Side-chain changes in a minibinder against bacterial RsfS

This site on the bacterial ribosomal silencing factor RsfS sets aromatic and aliphatic side chains beside acidic groups and exposed backbone. A binder has to cover the nonpolar surface while leaving the polar groups either in water or with new hydrogen-bonding partners.

Target sequence: MLRDLSIAALDEHKAIDIQSIDVRQQTDITDYLIIASGNSDRQLRALADAVIDKVRGEGVRPLGKEGASGSDWMLVDLGDVVVHLMRPETRDFYQIERLWGELPKVRSQGNEG

Starting minibinder, 78 residues: MEEEVIRRLRKFFRAKGVDPDREDVRDFIRRVTEALLESEAESPIDMGYEVYEKLGVPPELILLLIHLARFVLRKRRQ

Folding the sequences together gives this model.
């Protein structure tokens, strides 16, 4: 329910490249990640608000809404679903879907700083 | 809380086919865990950025850091 509501809100507000990732096999912290992009800081805030408004309309209270100091990343915490909203360049830089979208049997990489 | 952060990091590395008992991985897990628990950041994204920059963590791990930071911050509020 939360996943589908969030996707619907993002789609209605023209979010870019909406992806849903089931992370239950990778972490206990949440069940699903939703990743989407917006072309401006203002659009990222609007997308976050759209998700919040959508789930509140169904009686769900979000656990939090948070933005990065640089305004290029918004996070909406719904508990079992966490929505990440990023500028496309930020999303490309961190390669978000590559690491989290891979299934457990496929080795990614041993990354070092 | 320290043990729970460590357990989640170990689970993540194991799921990606990385041996969490390898010495460099164990050291990395300890350093990330300490940095998260010592941070005074109030947002998961800012805490994640802080740890990412302090330790030189690979960029593709930023979301992991943010989710662990989310966990740490939620536990502090209980």
């Amino acid at each position: 329910m939360l996943r589908d509501l969030s996707i619907a809100a993002l789609d209605e507000h023209k979010a870019i490249d909406i992806q849903s990732i089931d992370v239950r096999q990778q972490t206990d912290i949440t069940d699903y990640l939703i990743i989407a992009s917006g072309n401006s800081d203002r659009q990222l805030r609007a997308l976050a608000d759209a998700v919040i408004d959508k789930v509140r309309g169904e009686g769900v209270r979000p656990l939090g809404k948070e933005g990065a100091s640089g305004s290029d990343w918004m996070l909406v915490d719904l508990g079992d679903v966490v929505v990440h909203l990023m500028r496309p360049e930020t999303r490309d830089f961190y390669q978000i879907e590559r690491l989290w979208g891979e299934l457990p049997k496929v080795r990614s990489q041993g990354n070092e700083g | 809380m320290e043990e729970e952060v460590i357990r989640r990091l170990r689970k993540f590395f194991r799921a990606k086919g990385v041996d969490p008992d390898r010495e460099d991985v164990r050291d990395f897990i300890r350093r990330v865990t300490e940095a998260l628990l010592e941070s005074e950041a109030e947002s998961p994204i800012d805490m994640g950025y802080e740890v990412y920059e302090k330790l030189g963590v690979p960029p593709e791990l930023i979301l992991l850091l943010i989710h662990l930071a989310r966990f740490v911050l939620r536990k502090r509020r209980q």

At the start, binder helix 4 lies across target W73, Y94, L99 and W100. Helix 1 reaches the target loop containing D28 and I29, and helix 3 meets the region around target E66. All structures here are computed, and every statement about binding rests on a prediction rather than a measurement. Each variant is made from, and compared with, the reference, meaning the best design so far. Changes are always in the binder.

1. I45M with L68V ranks higher and becomes the reference. In helix 3, M45 keeps most of the isoleucine's packing, gives up target M74 and gains a backbone hydrogen bond to target E66. In helix 4, the shorter V68 lets go of target I29, which binder F71 now touches. The salt bridge to target D28 passes from binder R7 and K11 to R8. Neither change can be credited alone.

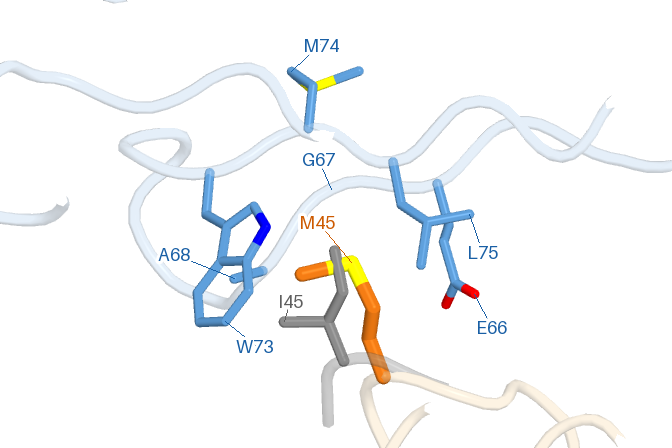
I45M beside target E66, W73 and L75, with the old side chain gray, the new one orange and target residues blue. Each close-up shows one of several predicted models, with close polar atoms joined by dashes; the text counts only contacts that most of the models share.

2. Y49F ranks about the same, so the reference stays. The helix 3 tyrosine only grazes target Y94, whereas phenylalanine rests against both W73 and Y94. Removing the hydroxyl makes the ring less polar, but the added aromatic contact brings no evident benefit here.

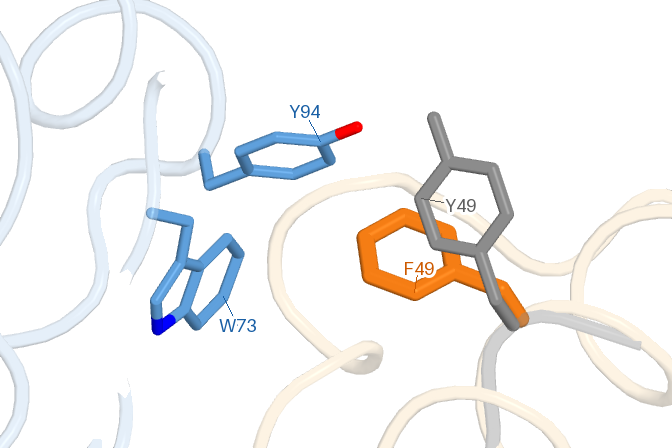
Y49F next to target W73 and Y94.

3. R8K, P44S and E60I together give a better predicted binder, and all are carried forward. K8 retains the arginine's salt bridge to target D28 and its contact with I29. S44 hydrogen-bonds to target E66 through both backbone and side chain, where proline hardly made contact. I60 settles against target L99, which glutamate only skimmed. Either the new hydrogen bonds or the nonpolar packing could account for the gain.

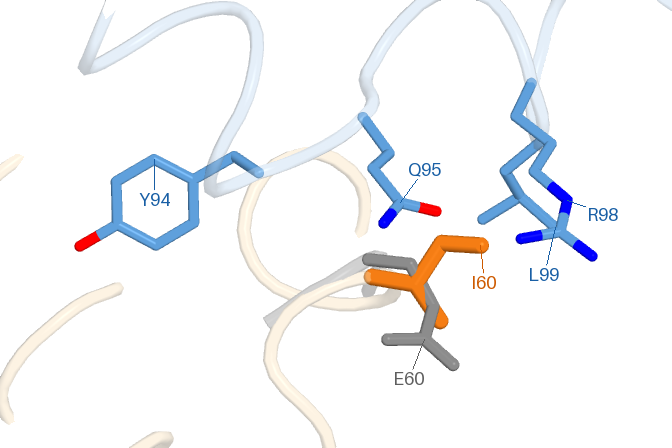
E60I with target Y94, Q95, R98 and L99.

4. L63Y ranks lower and is dropped. The helix 4 leucine sits among target W73, H84, I96 and W100. Tyrosine keeps these neighbours and also reaches target M86, Y94 and L99, but binder L64 loses target W100 and binder R70 stops packing against target D77. The larger ring may be accommodated at the expense of the rest of the helix.

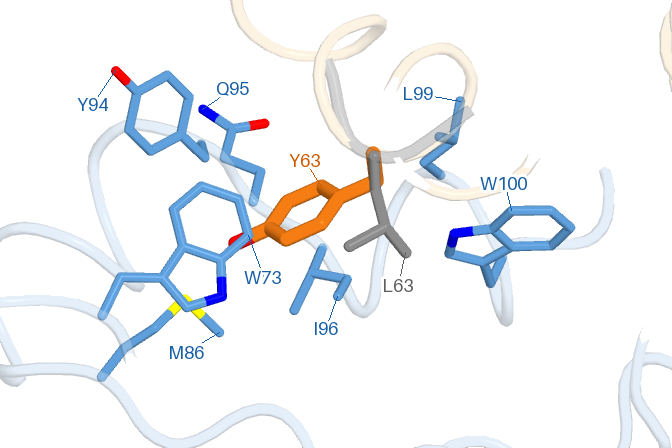
L63Y among target W73, M86, I96 and W100.

5. R70E is a poorer predicted binder, and arginine stays. From helix 4, R70 forms a salt bridge with target D77, hydrogen-bonds to the backbone of G79 and lies against V82. Glutamate gives up these interactions and puts a negative charge beside target D77. Repulsion and lost pairing probably outweigh a new hydrogen bond from binder R74 to the backbone of target I29.

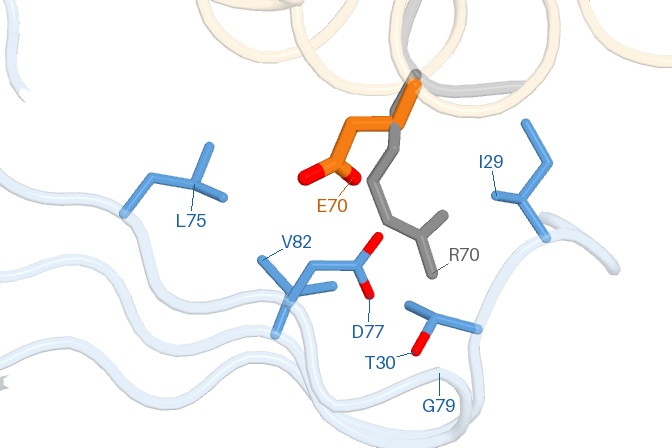
R70E near target D77, G79 and V82.

6. Y49F, made on the reference from variant 3, ranks better and is kept. Here the tyrosine touches target W73 and hydrogen-bonds to Y94, while phenylalanine packs against both rings. The same change is neutral in variant 2, so its value seems to depend on the surrounding sequence, although the contacts do not show why.

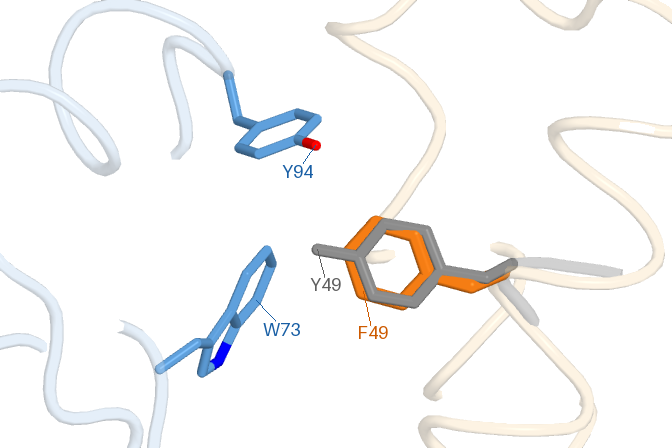
Y49F with the rings of target W73 and Y94.

7. With F12M, S43R and F49L, the design ranks far worse and is set aside. In the reference, F12 covers target L99 and W100, the loop residue S43 touches target E66, and F49 meets target W73 and Y94. The variant cannot be placed reliably on the target, so its contacts are unknown. Losing aromatic packing is a plausible cause, but the changes cannot be separated.

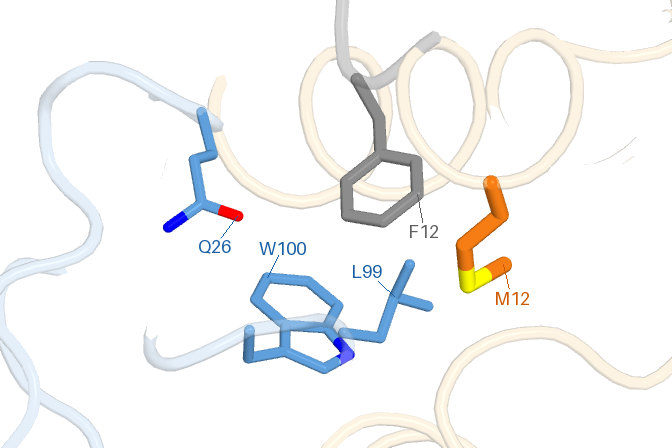
F12M near target Q26, L99 and W100, with the variant superimposed on the reference pose.

8. L64Y ranks far lower, leaving the reference unchanged. Both leucine and tyrosine lie against target W100 from helix 4. Elsewhere, binder K11 loses target Q26 and T27, while binder R70 gains a hydrogen bond to the backbone of target I29. The bulkier ring may disturb the seating of helix 1, though these contacts hardly explain so large a drop.

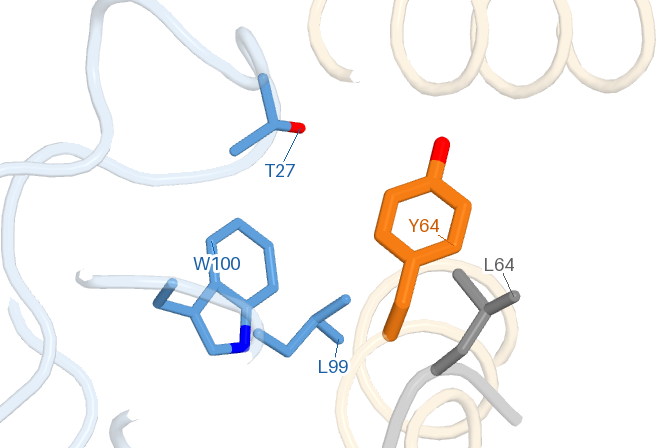
L64Y beside target T27, L99 and W100.

9. A15N with L63W makes a far poorer predicted binder and is not kept. N15 retains the alanine's contact with target Q26 and adds a hydrogen bond to the backbone of Q25. W63 extends beyond the leucine's neighbours to target M86, Y94 and L99. Meanwhile, binder K11 loses target Q26 and T27, and binder K16 no longer packs against target L99. As in variant 4, a large ring at binder position 63 may displace other contacts, though N15 could also contribute.

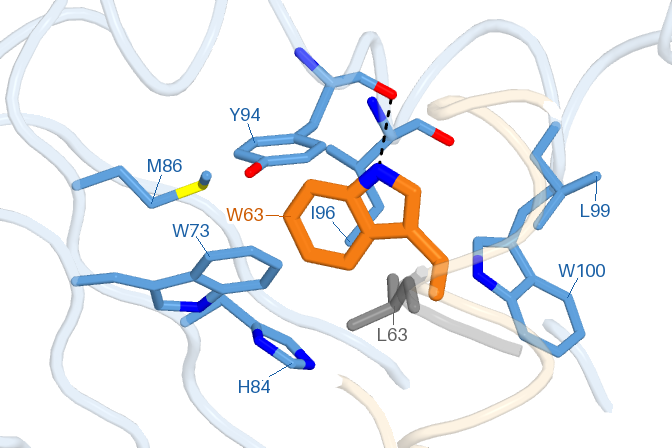
L63W among target W73, H84, Y94 and W100.

10. S44P and M45I, which restore the starting residues, rank worse and are discarded. P44 touches target E66 and L75, and I45 reaches target G67, A68 and M74 in addition to the methionine's partners. However, both positions lose their hydrogen bonds to target E66; proline has neither a backbone NH nor a hydroxyl to donate. Broader packing appears to be a poor exchange for those bonds.

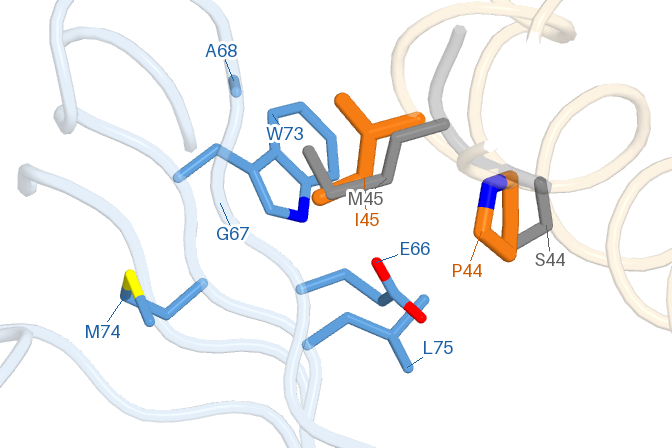
M45I and S44P along target E66, G67, A68, W73, M74 and L75.

11. S44H ranks lower, so serine remains. Histidine preserves the backbone hydrogen bond to target E66 and reaches L75 and D77, but the side-chain hydrogen bond disappears. Binder R70 also shifts its packing from target V82 to G79. This single change suggests that a small hydroxyl suits the position better than a ring.

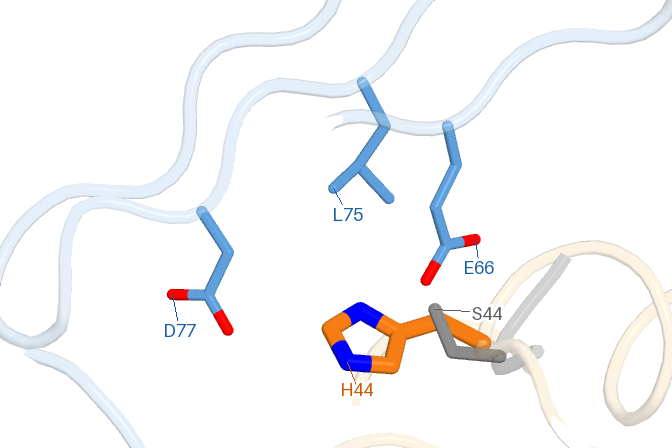
S44H with target E66, L75 and D77.

12. The pair Y52H and I60D is a poorer predicted binder and is dropped. Y52 only brushes target F93 and Y94, and histidine finds no lasting partner. I60 rests on target Q95 and L99, whereas the short, charged aspartate scarcely reaches the surface. Lost packing may contribute, but neither change is tested alone.

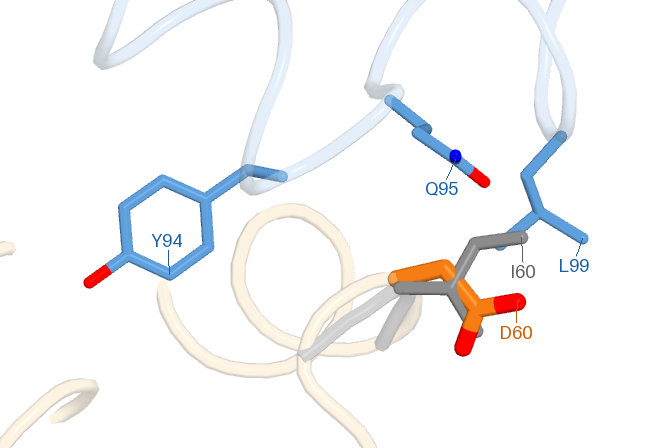
I60D near target Y94, Q95 and L99.

13. S43T, Y52L and I62A together rank far worse, and the reference stands. Beforehand, S43 touches target E66, Y52 lies at the fringe of target F93 and Y94, and I62 contacts target W73 and Y94. The prediction yields no dependable arrangement for the new complex, so contacts cannot identify the cause.

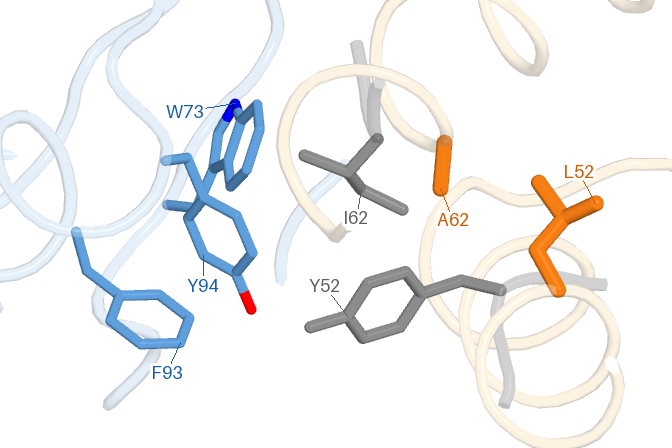
I62A and Y52L by target W73, F93 and Y94, with the variant overlaid on the reference pose.

14. Combining F12Y with M45Q gives a design that ranks far lower and is not carried forward. Y12 stays on target L99 and W100 and adds a hydrogen bond to the L99 backbone. Q45 trades the methionine's packing against target W73 for hydrogen bonds to the backbone of G67 and W73. Both changes bring polar groups into nonpolar contacts, and the new bonds may not repay the cost of shedding water.

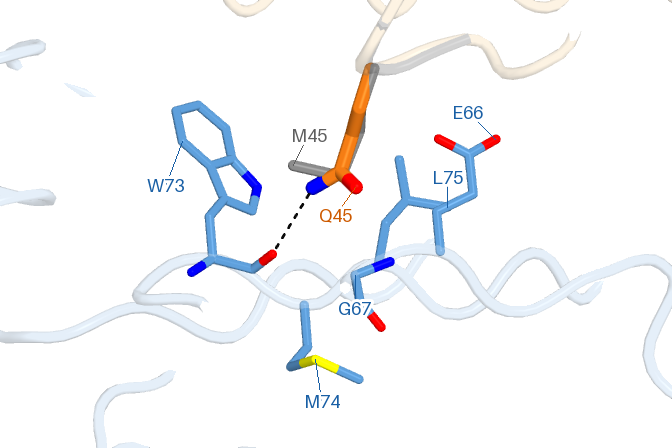
M45Q beside target E66, G67, W73 and L75.

15. I62A with V68M is a better predicted binder and becomes the reference. A62 releases target W73 but still touches Y94. M68 packs against target I29, which valine barely reaches, while binder H67 loses target T30. Better coverage of target I29 or relief of crowding near W73 could explain the gain. The result also suggests that I62A alone does not account for variant 13.

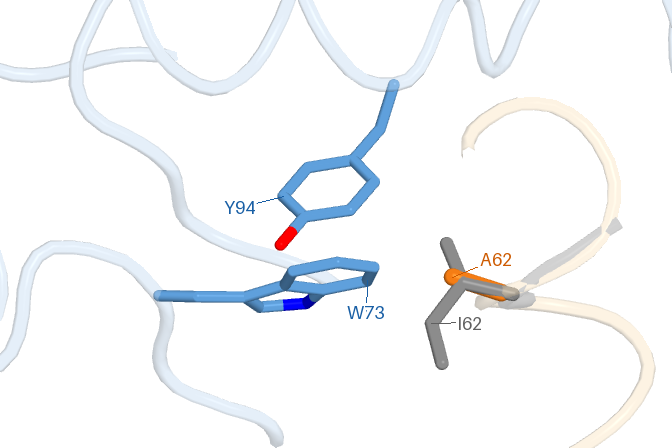
I62A next to target W73 and Y94.

16. I60E, A62I and M68I rank worse as a set, and none is kept. Glutamate loses the isoleucine's packing against target Q95, R98 and L99. I62 regains target W73, but the branched I68 makes only glancing contact with target I29. The direction agrees with variants 3 and 15, without showing which position matters most.

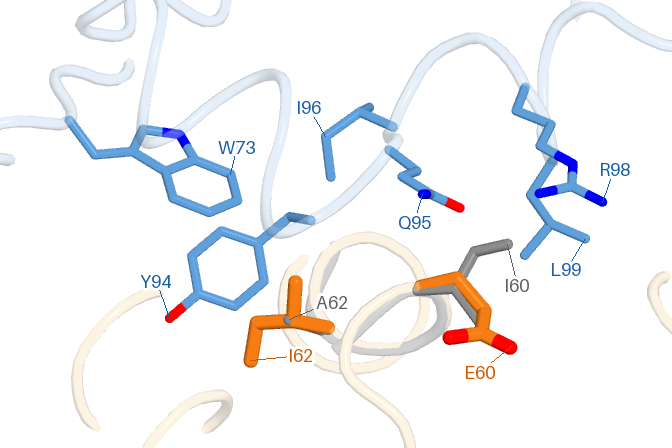
I60E and A62I with target W73, Y94, Q95, R98 and L99.

17. K8R, F49R and I60Q leave the ranking about level, and the reference is retained. R8 keeps the salt bridge to target D28. R49 gives up the packing against target W73 and Y94, and Q60 only skims target Y94 and L99, while binder L63 gains target L33. The contacts do not explain why these losses are tolerated, but neither F49 nor I60 appears indispensable.

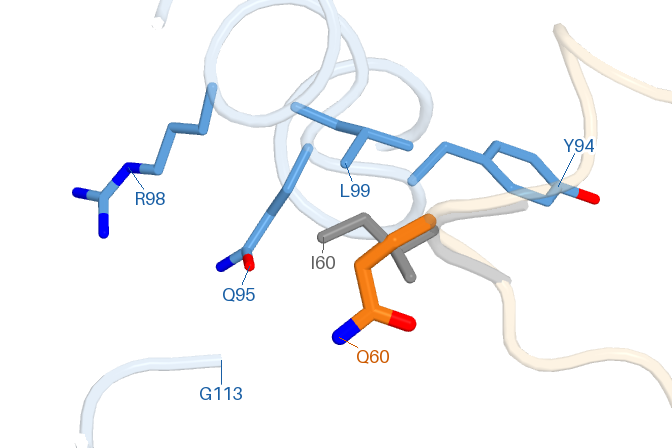
I60Q near target Y94, Q95, R98 and L99.

18. A15F with S44R ranks lower and is set aside. F15 extends from target Q26 to Q25 and P104. R44 keeps the backbone hydrogen bond to target E66 and forms salt bridges with E66 and D77. However, binder K11 and K16 lose packing against target T27 and Q26, respectively. The phenylalanine may crowd helix 1, or a flexible arginine may be worth less than the compact serine.

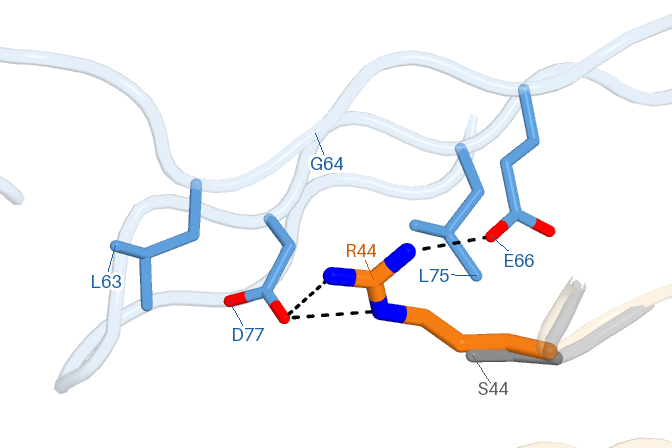
S44R with target E66, L75 and D77.

The best design overall is variant 15, a far better predicted binder than the start, with a confidently modelled interface. It carries R8K, P44S, I45M, Y49F, E60I, I62A and L68M.

Final sequence: MEEEVIRKLRKFFRAKGVDPDREDVRDFIRRVTEALLESEAESSMDMGFEVYEKLGVPPILALLLIHMARFVLRKRRQ

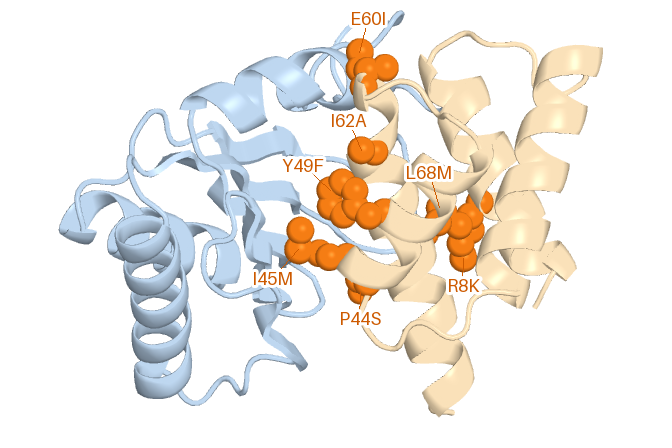
The whole final complex, with the target pale blue, the binder pale orange and side chains that differ from the start as orange spheres.

Against RsfS, the predictions favor a closely fitted nonpolar centre on helix 4. Binder L63 sits among target W73, H84, I96 and W100, with binder L64 also on W100, and leucine is preferred to tyrosine at both positions. Around them, binder F12 covers target L99 and W100, M45 lies on target W73 and L75, and M68 reaches target I29, accompanied by a small A62. Support for these residues comes only from combined changes. Binder F49 and I60 add nonpolar packing, though their positions can tolerate some polar replacements.

At the edges, the favored design pairs each nearby acid with a suitable partner: binder R70 with target D77, binder S44 with target E66, and lysine or arginine at binder position 8 with target D28. The predictions disfavor a negative charge facing target D77, large rings at binder positions 63 and 64, bulky replacements for S44, and possibly added polarity at positions 12 and 45. A side chain that touches more of the target often accompanies a lower ranking when its neighbours lose their own contacts.